Mutational analysis of a nanobody designed against a Bacteroidota HPt domain-containing protein

Target sequence: MEHYKHINVELLNEVVDGSKELIRDLAEMFFNQAPIFSLQLDELNSKKDFVALGKLAHKIKGSVSTLGMDKIASKMKELETIAKQGLDQEKYPELIQYFKTTSKDAMVELNDLLKRL

Starting nanobody (VHH) sequence: QVQLVESGGSLVQPGGSLRLSCAASGRTSSLLAMGWFRQAPGKEREFVAAILLKSGYTNYADSAKGRFTLSRDNTKNTVYLQMNSLKPDDTAVYYCAAADTFSAKPTAEDFDYWGQGTQVTVSS

Backbone model:
């Protein structure tokens, strides 16, 4: 079983149950959505629309959790919680930057996983 | 904007079967998931089942496993919930929901679009 830094393959397998086609579909969805999520996170933070920022963090959390990206999911859960309350706003840029940087690294791992299918 | 229209809710006897339908219309090309939630009187809306539209992957709440089957017809932008072995505890308003993201452990917050609901009543 492959060992990745950002993808917990065991968690991903709980969702896909060995289906290579499902893995490809989930990966394609993430490749398309991650850059959009990055732009939306920046935009909502700059507009101080923190309720919407928290809702977006929730949706990102769900998407990355499905792909076994539990560390990214944990950071998005933190952002969801504090943004919905307007708390700890000084942390929002670093949580957003974490997503932007780490999602790119996760996509590299996801591409490698797809090559091994 | 997406509109969801449920149909098929009815009064049935315990042990009976019922099939719910939900047709999506509008800007449906962005939809990745559709599903069903239900709300009994005095209770919070709870997850029943969801399907990833492209692949047909389905996820069920424990209360639905083995009795309910969710399917889709992408040519009609429609999902179906086949409910068998119905119990009085299944009595609720059933809501169709749709989202432009997918989660393997869905909550109501994951869904952006909702139908108006269809009443299912299981009573002798």
């Amino acid at each position: 079983m492959e060992h990745y830094k950002h993808i917990n393959v065991e968690l991903l397998n709980e969702v896909v149950d060995g289906s290579k086609e499902l893995i490809r579909d989930l990966a394609e969805m993430f490749f398309n959505q991650a850059p959009i999520f990055s732009l939306q996170l920046d935009e909502l933070n700059s507009k101080k629309d923190f309720v919407a920022l928290g809702k977006l963090a929730h949706k990102i959390k769900g998407s990355v959790s499905t792909l076994g990206m539990d560390k990214i999911a944990s950071k998005m859960k933190e952002l969801e919680t504090i943004a919905k309350q307007g708390l700890d706003q000084e942390k929002y840029p670093e949580l957003i930057q974490y997503f932007k940087t780490t999602s790119k690294d996760a996509m590299v791992e996801l591409n490698d996983l797809l090559k091994r299918l | 904007q997406v509109q969801l229209v449920e149909s098929g809710g009815s009064l049935v006897q315990p042990g009976g079967s019922l099939r719910l339908s939900c047709a999506a219309s509008g800007r449906t090309s962005s939809l990745l998931a559709m599903g069903w939630f239900r709300q009994a009187p005095g209770k919070e809306r709870e997850f029943v089942a969801a399907i990833l539209l492209k692949s047909g992957y389905t996820n069920y709440a424990d209360s639905a496993k083995g009795r309910f089957t969710l399917s889709r017809d992408n040519t009609k932008n429609t999902v179906y919930l086949q409910m068998n072995s119905l119990k009085p505890d299944d009595t609720a308003v059933y809501y169709c929901a749709a989202a432009d993201t997918f989660s393997a452990k869905p909550t109501a917050e994951d869904f952006d679009y909702w139908g108006q609901g269809t009443q299912v009543t299981v009573s002798s």

The site lay on target helices, combining a hydrophobic patch (Val15, Leu22, Leu26, Met29) with acidic residues (Asp25, Glu28) and a stretch bearing His58, Lys59, Gly62 and Thr66. The starting binder engaged it through CDR1, CDR2 and, most extensively, CDR3. Numbering is sequential along each chain.

All structures and binding effects described here were computed, not measured. Each variant was made from and compared with the reference, the best design at that point.

The Ser103→Arg mutation was a large predicted setback. In CDR3, Ser103 had rested against target Gly62, and with arginine the binder could not be placed reliably. A glycine lets its neighbours approach the helix closely, which may have left little room for a long side chain.

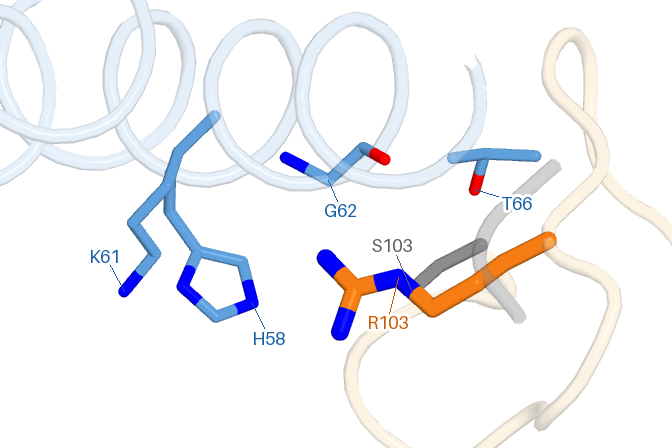
Ser103→Arg, with the old side chain in gray, the new one in orange, and target His58, Lys61, Gly62 and Thr66 in blue. Dashes in these pictures mark polar contacts in a single prediction; the text counts only contacts that most of the models share.

As a result of Asp100→Glu/Asp112→Ala, predicted affinity fell sharply. Both CDR3 aspartates had formed salt bridges with target Lys59, and Asp100 also made a backbone hydrogen bond to target Gln33. No dependable binding orientation emerged. Disrupted charge pairing was a plausible cause, but the mutations were not tested separately.

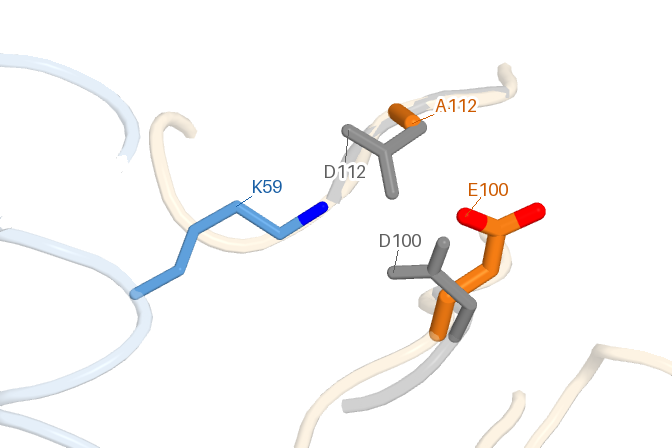
Asp100→Glu/Asp112→Ala superimposed on the earlier design's pose, with target Lys59.

Grafting Lys54→Arg onto the reference improved its modelled grip. This CDR2 residue kept its packing on target Asp25 and its salt bridges with Asp25 and Glu28, and now reached Met29, perhaps because the flat guanidinium group suits both charge pairing and packing. Binder Ser55 gained contact with target Asp25, and binder Phe102 with target Phe30 and Ser63, while binder Leu52 and Asp100 lost their links to Met29 and Lys59, respectively. The variant became the reference.

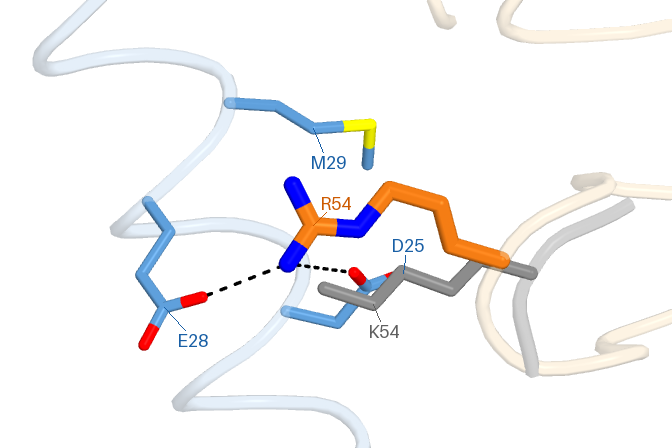
Lys54→Arg with target Asp25, Glu28 and Met29.

The Ser55→Ile/Lys105→Arg variant was predicted to be better able to bind. Binder residue 55, in CDR2, exchanged target Asp25 for Leu22, a natural partner for a hydrophobic side chain, whereas CDR3 residue 105 made no lasting contact in either form. Binder Tyr57 shifted from target Leu22 to Val15, and the backbones of binder Phe102 and target Ser63 formed a hydrogen bond. Neither mutation could be credited alone, and both were carried forward.

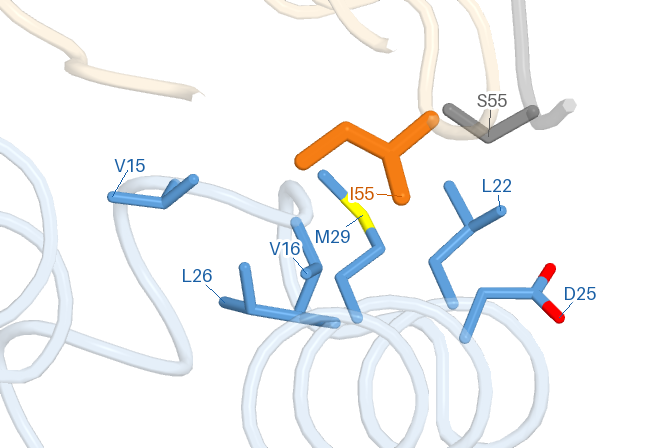
Ser55→Ile with target Val15, Val16, Leu22, Asp25, Leu26 and Met29.

With Ala104→Tyr, the modelled binder bound much less tightly. This CDR3 residue retained its packing and backbone hydrogen bond with target Thr66 and added contact with target Val15. However, binder Tyr57 left Val15, and binder Leu32 and Phe102 lost target Gln33 and Met29, respectively. The bulky ring may have gained its contact by displacing other parts of the interface.

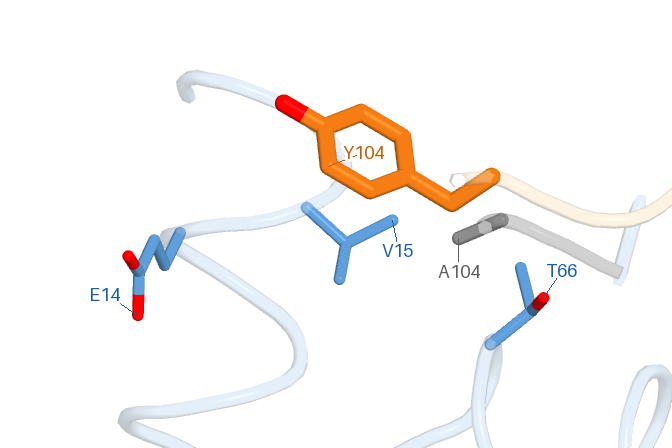
Ala104→Tyr with target Glu14, Val15 and Thr66.

In the Glu109→Ser variant, the computed hold on the target was much weaker. Serine still lay against target His58, but CDR3 lost its salt bridge to target Lys84. That attraction apparently outweighed any repulsion between the original glutamate and nearby target Glu80.

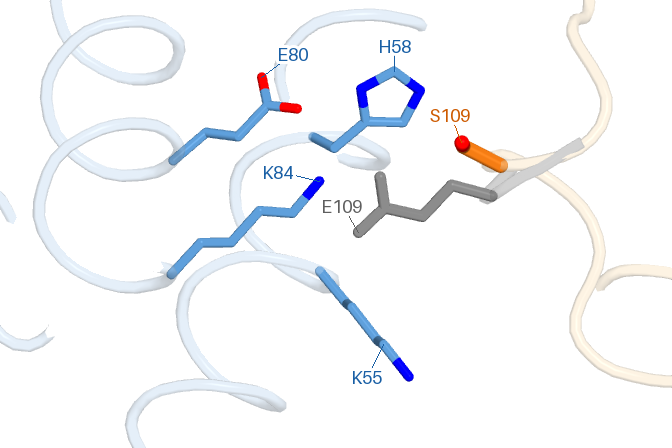
Glu109→Ser with target Lys55, His58, Glu80 and Lys84.

Leu32→Val was a major setback in the predictions. The CDR1 leucine had packed against target Met29 and Gln33, which the shorter valine scarcely reached. Binder Arg54 also lost its packing on target Asp25 and Met29 and its salt bridge to Asp25, suggesting that the disturbance spread to CDR2.

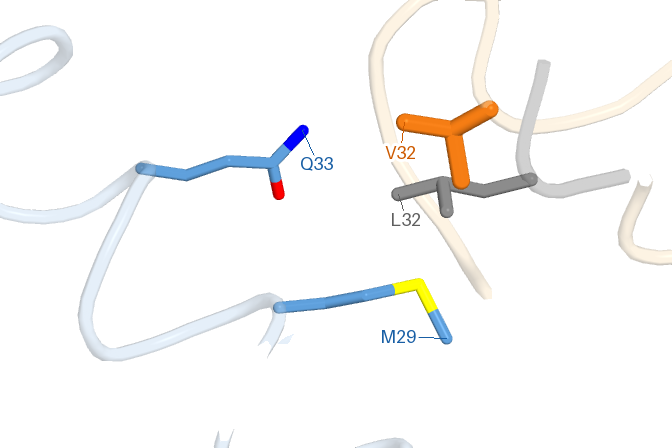
Leu32→Val with target Met29 and Gln33.

Following Thr101→Pro, expected affinity dropped steeply. The CDR3 threonine had sat against target Phe37 and Lys59, and the variant gave no well-defined complex. Proline restricts the backbone and lacks an amide hydrogen, so it may have distorted the loop.

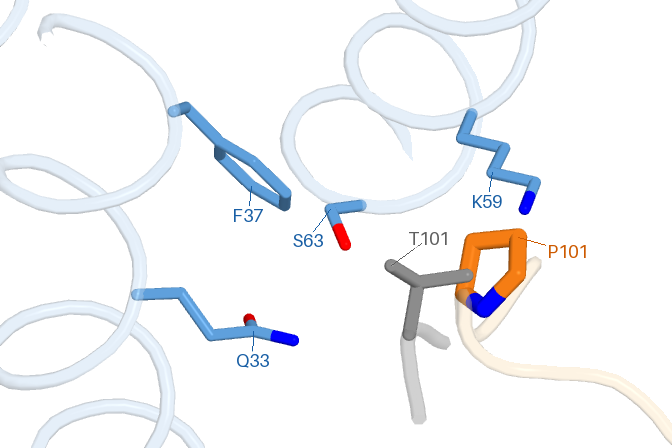
Thr101→Pro with target Gln33, Phe37, Lys59 and Ser63.

Introducing Ser103→Tyr/Asp110→Ile greatly loosened the predicted grip. In CDR3, Tyr103 only grazed target Gly62, where serine had packed, and Ile110 could not make the aspartate's hydrogen bond to target His58. Added bulk, lost polarity or both could have been responsible.

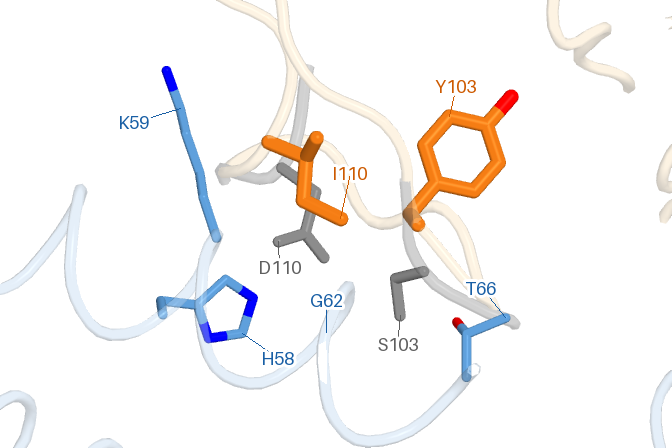
Ser103→Tyr/Asp110→Ile with target His58, Lys59, Gly62 and Thr66.

The Asp100→Tyr variant was expected to be far less able to bind. The backbone hydrogen bond to target Gln33 survived, but binder Leu32 lost contact with Gln33, and binder Arg54 no longer packed against target Asp25 or Met29. Together with the earlier paired mutation, this suggested that a short acidic side chain suited this position near target Lys59.

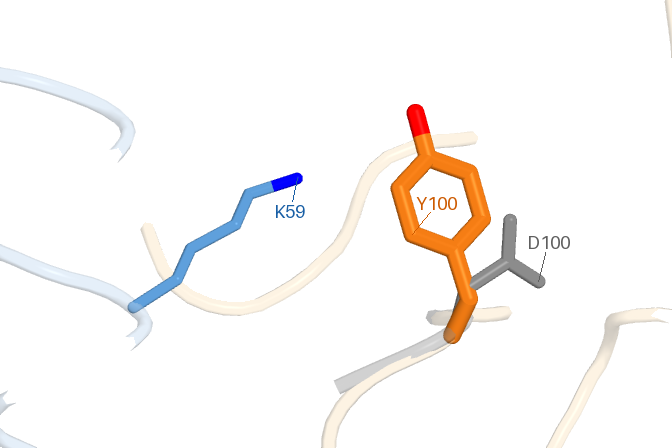
Asp100→Tyr with target Lys59.

With Asp110→Arg, the binder was predicted to bind far less tightly. The aspartate had hydrogen-bonded to target His58, and the variant's placement was too uncertain to assign contacts. A long, positive side chain was probably unwelcome beside target His58 and Lys59.

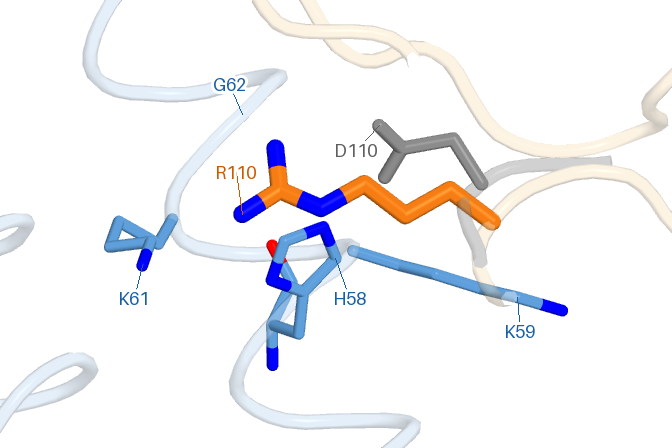
Asp110→Arg superimposed on the earlier design's pose, with target His58, Lys59, Lys61 and Gly62.

In the Leu32→Met variant, the modelled hold was weaker. Methionine preserved the packing against target Met29 and Gln33, yet binder Arg54 lost its packing and salt bridge with target Asp25. Leucine's shape, and not just its hydrophobicity, may therefore have mattered.

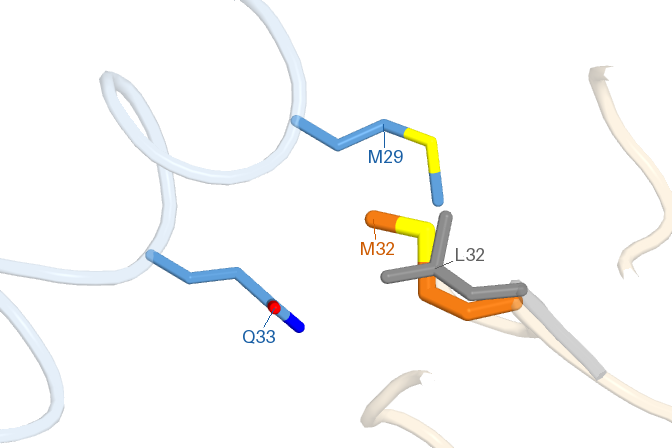
Leu32→Met with target Met29 and Gln33.

Phe102→Tyr amounted to a severe computed setback. The CDR3 phenylalanine had nestled among target Leu26, Met29, Phe30, Ser63 and Thr66, with backbone hydrogen bonding to Ser63. Tyrosine kept only the contacts with Leu26 and Thr66. This largely nonpolar pocket probably had little room for an added hydroxyl, which is also costly to bury.

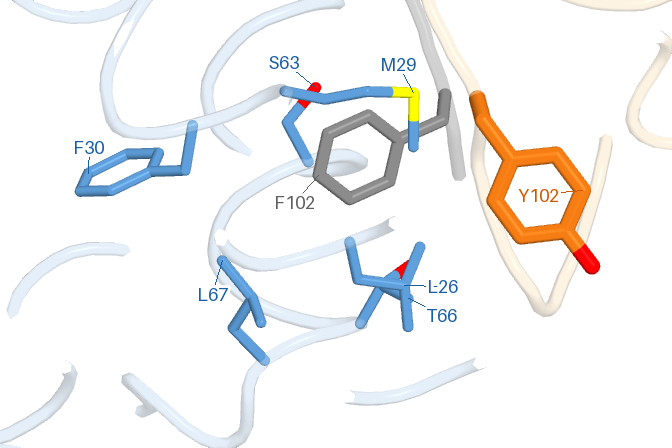
Phe102→Tyr with target Leu26, Met29, Phe30, Ser63, Thr66 and Leu67.

As a result of Leu32→Pro, predicted affinity decreased. Proline made only glancing contact with target Met29 and Gln33, again suggesting that leucine fitted better, although binder Phe102 picked up target Gln33 and Leu67. The contacts did not clearly explain why proline cost less than valine, though here binder Arg54 kept its interactions.

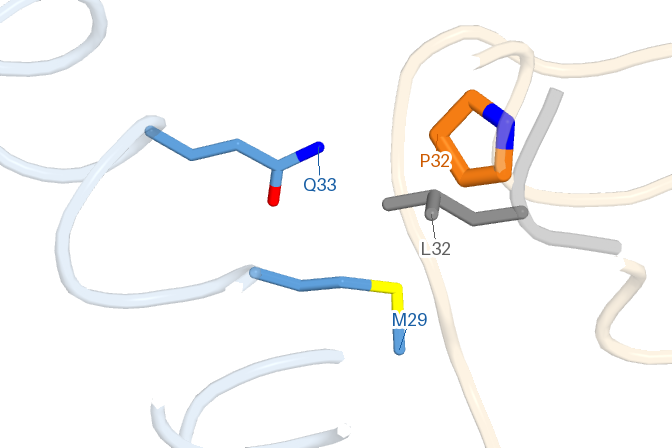
Leu32→Pro with target Met29 and Gln33.

Grafting Thr107→Asp onto the reference improved its computed grip. Both side chains hydrogen-bonded from CDR3 to target His58, so the contacts alone did not explain the gain. A negative charge may have complemented the region around target Lys55, His58 and Lys59. This variant became the reference.

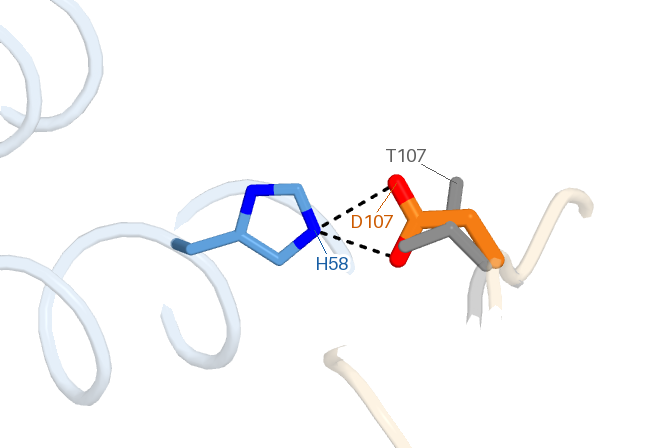
Thr107→Asp with target His58.

Ser103→Arg, now made in the updated reference, was predicted to leave the binder much less able to bind. Arginine kept the contact with target Gly62 and hydrogen-bonded to the side chain and backbone of target His58. However, the bond between the backbones of binder Phe102 and target Ser63 disappeared, as did the salt bridge from binder Arg54 to target Asp25. Accommodating a large residue here seemed to compromise the wider fit.

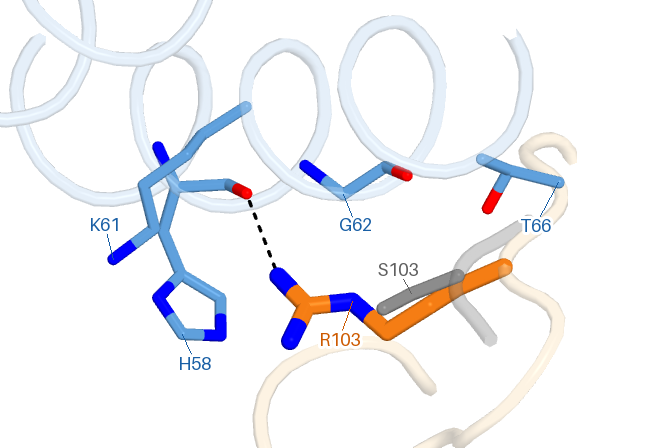
Ser103→Arg with target His58, Lys61, Gly62 and Thr66.

With Ser103→Lys/Glu109→Met, the binder was modelled as binding far less tightly. Binder Ser103 had contacted target Gly62, and binder Glu109 target His58 and Lys84, but the variant had no reliable bound arrangement. Crowding and loss of the salt bridge were both plausible causes and could not be separated.

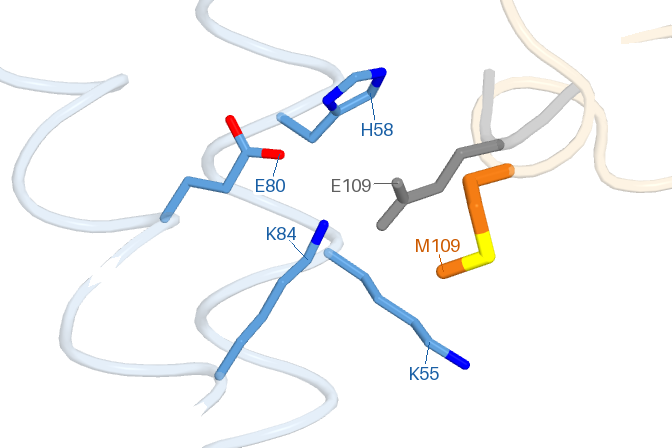
Glu109→Met superimposed on the earlier design's pose, with target Lys55, His58, Glu80 and Lys84.

In the Asp110→Gly variant, the predicted hold was much weaker. In this reference, binder Asp110 only brushed target His58 and Lys59, as did glycine, so direct contacts did not account for the result. Aspartate may have supplied favorable charge or steadied CDR3. Farther away, binder Arg54 lost its salt bridge to target Asp25 and its packing on Met29.

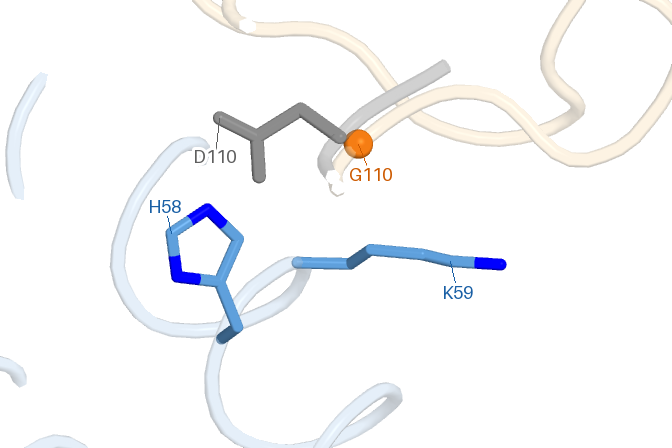
Asp110→Gly with target His58 and Lys59.

The best design overall carried Lys54→Arg/Ser55→Ile/Lys105→Arg/Thr107→Asp. It was predicted to bind far better than the starting nanobody, and its interface was modelled with confidence.

Final nanobody sequence: QVQLVESGGSLVQPGGSLRLSCAASGRTSSLLAMGWFRQAPGKEREFVAAILLRIGYTNYADSAKGRFTLSRDNTKNTVYLQMNSLKPDDTAVYYCAAADTFSARPDAEDFDYWGQGTQVTVSS

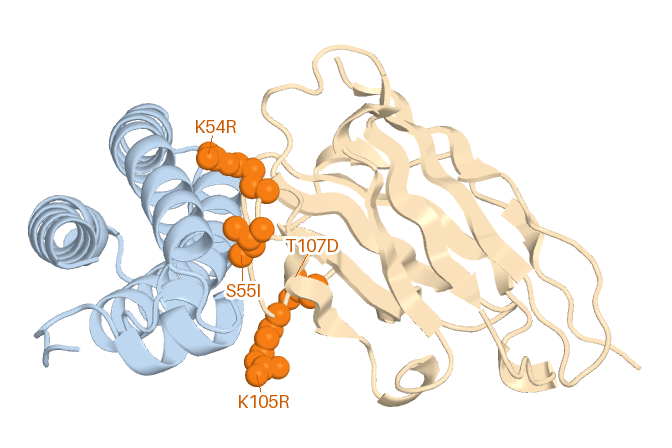
The final complex, with the target in pale blue, the binder in pale orange and the side chains that differ from the start as orange spheres.

The predictions favored an interface centred on CDR3, with binder Phe102 in the largely hydrophobic pocket, Thr101 against target Phe37 and Lys59, and small residues at 103 and 104 against target Gly62 and Thr66. Around this core they favored acidic binder residues at 100, 107, 109 and 110, near target His58, Lys59 and Lys84. Binder Asp112 also paired with Lys59, although it was never changed alone. In the other loops, the preferred residues were leucine at 32, against target Met29 and Gln33, and arginine at 54, bridging target Asp25 and Glu28. Binder Ile55, tested only alongside Arg105, covered target Leu22, and binder Tyr57 covered target Val15. The predictions argued against bulk at binder positions 103 and 104, a ring hydroxyl at 102, proline at 101, replacing Leu32 and removing the CDR3 acids, even where a mutation brought new contacts of its own.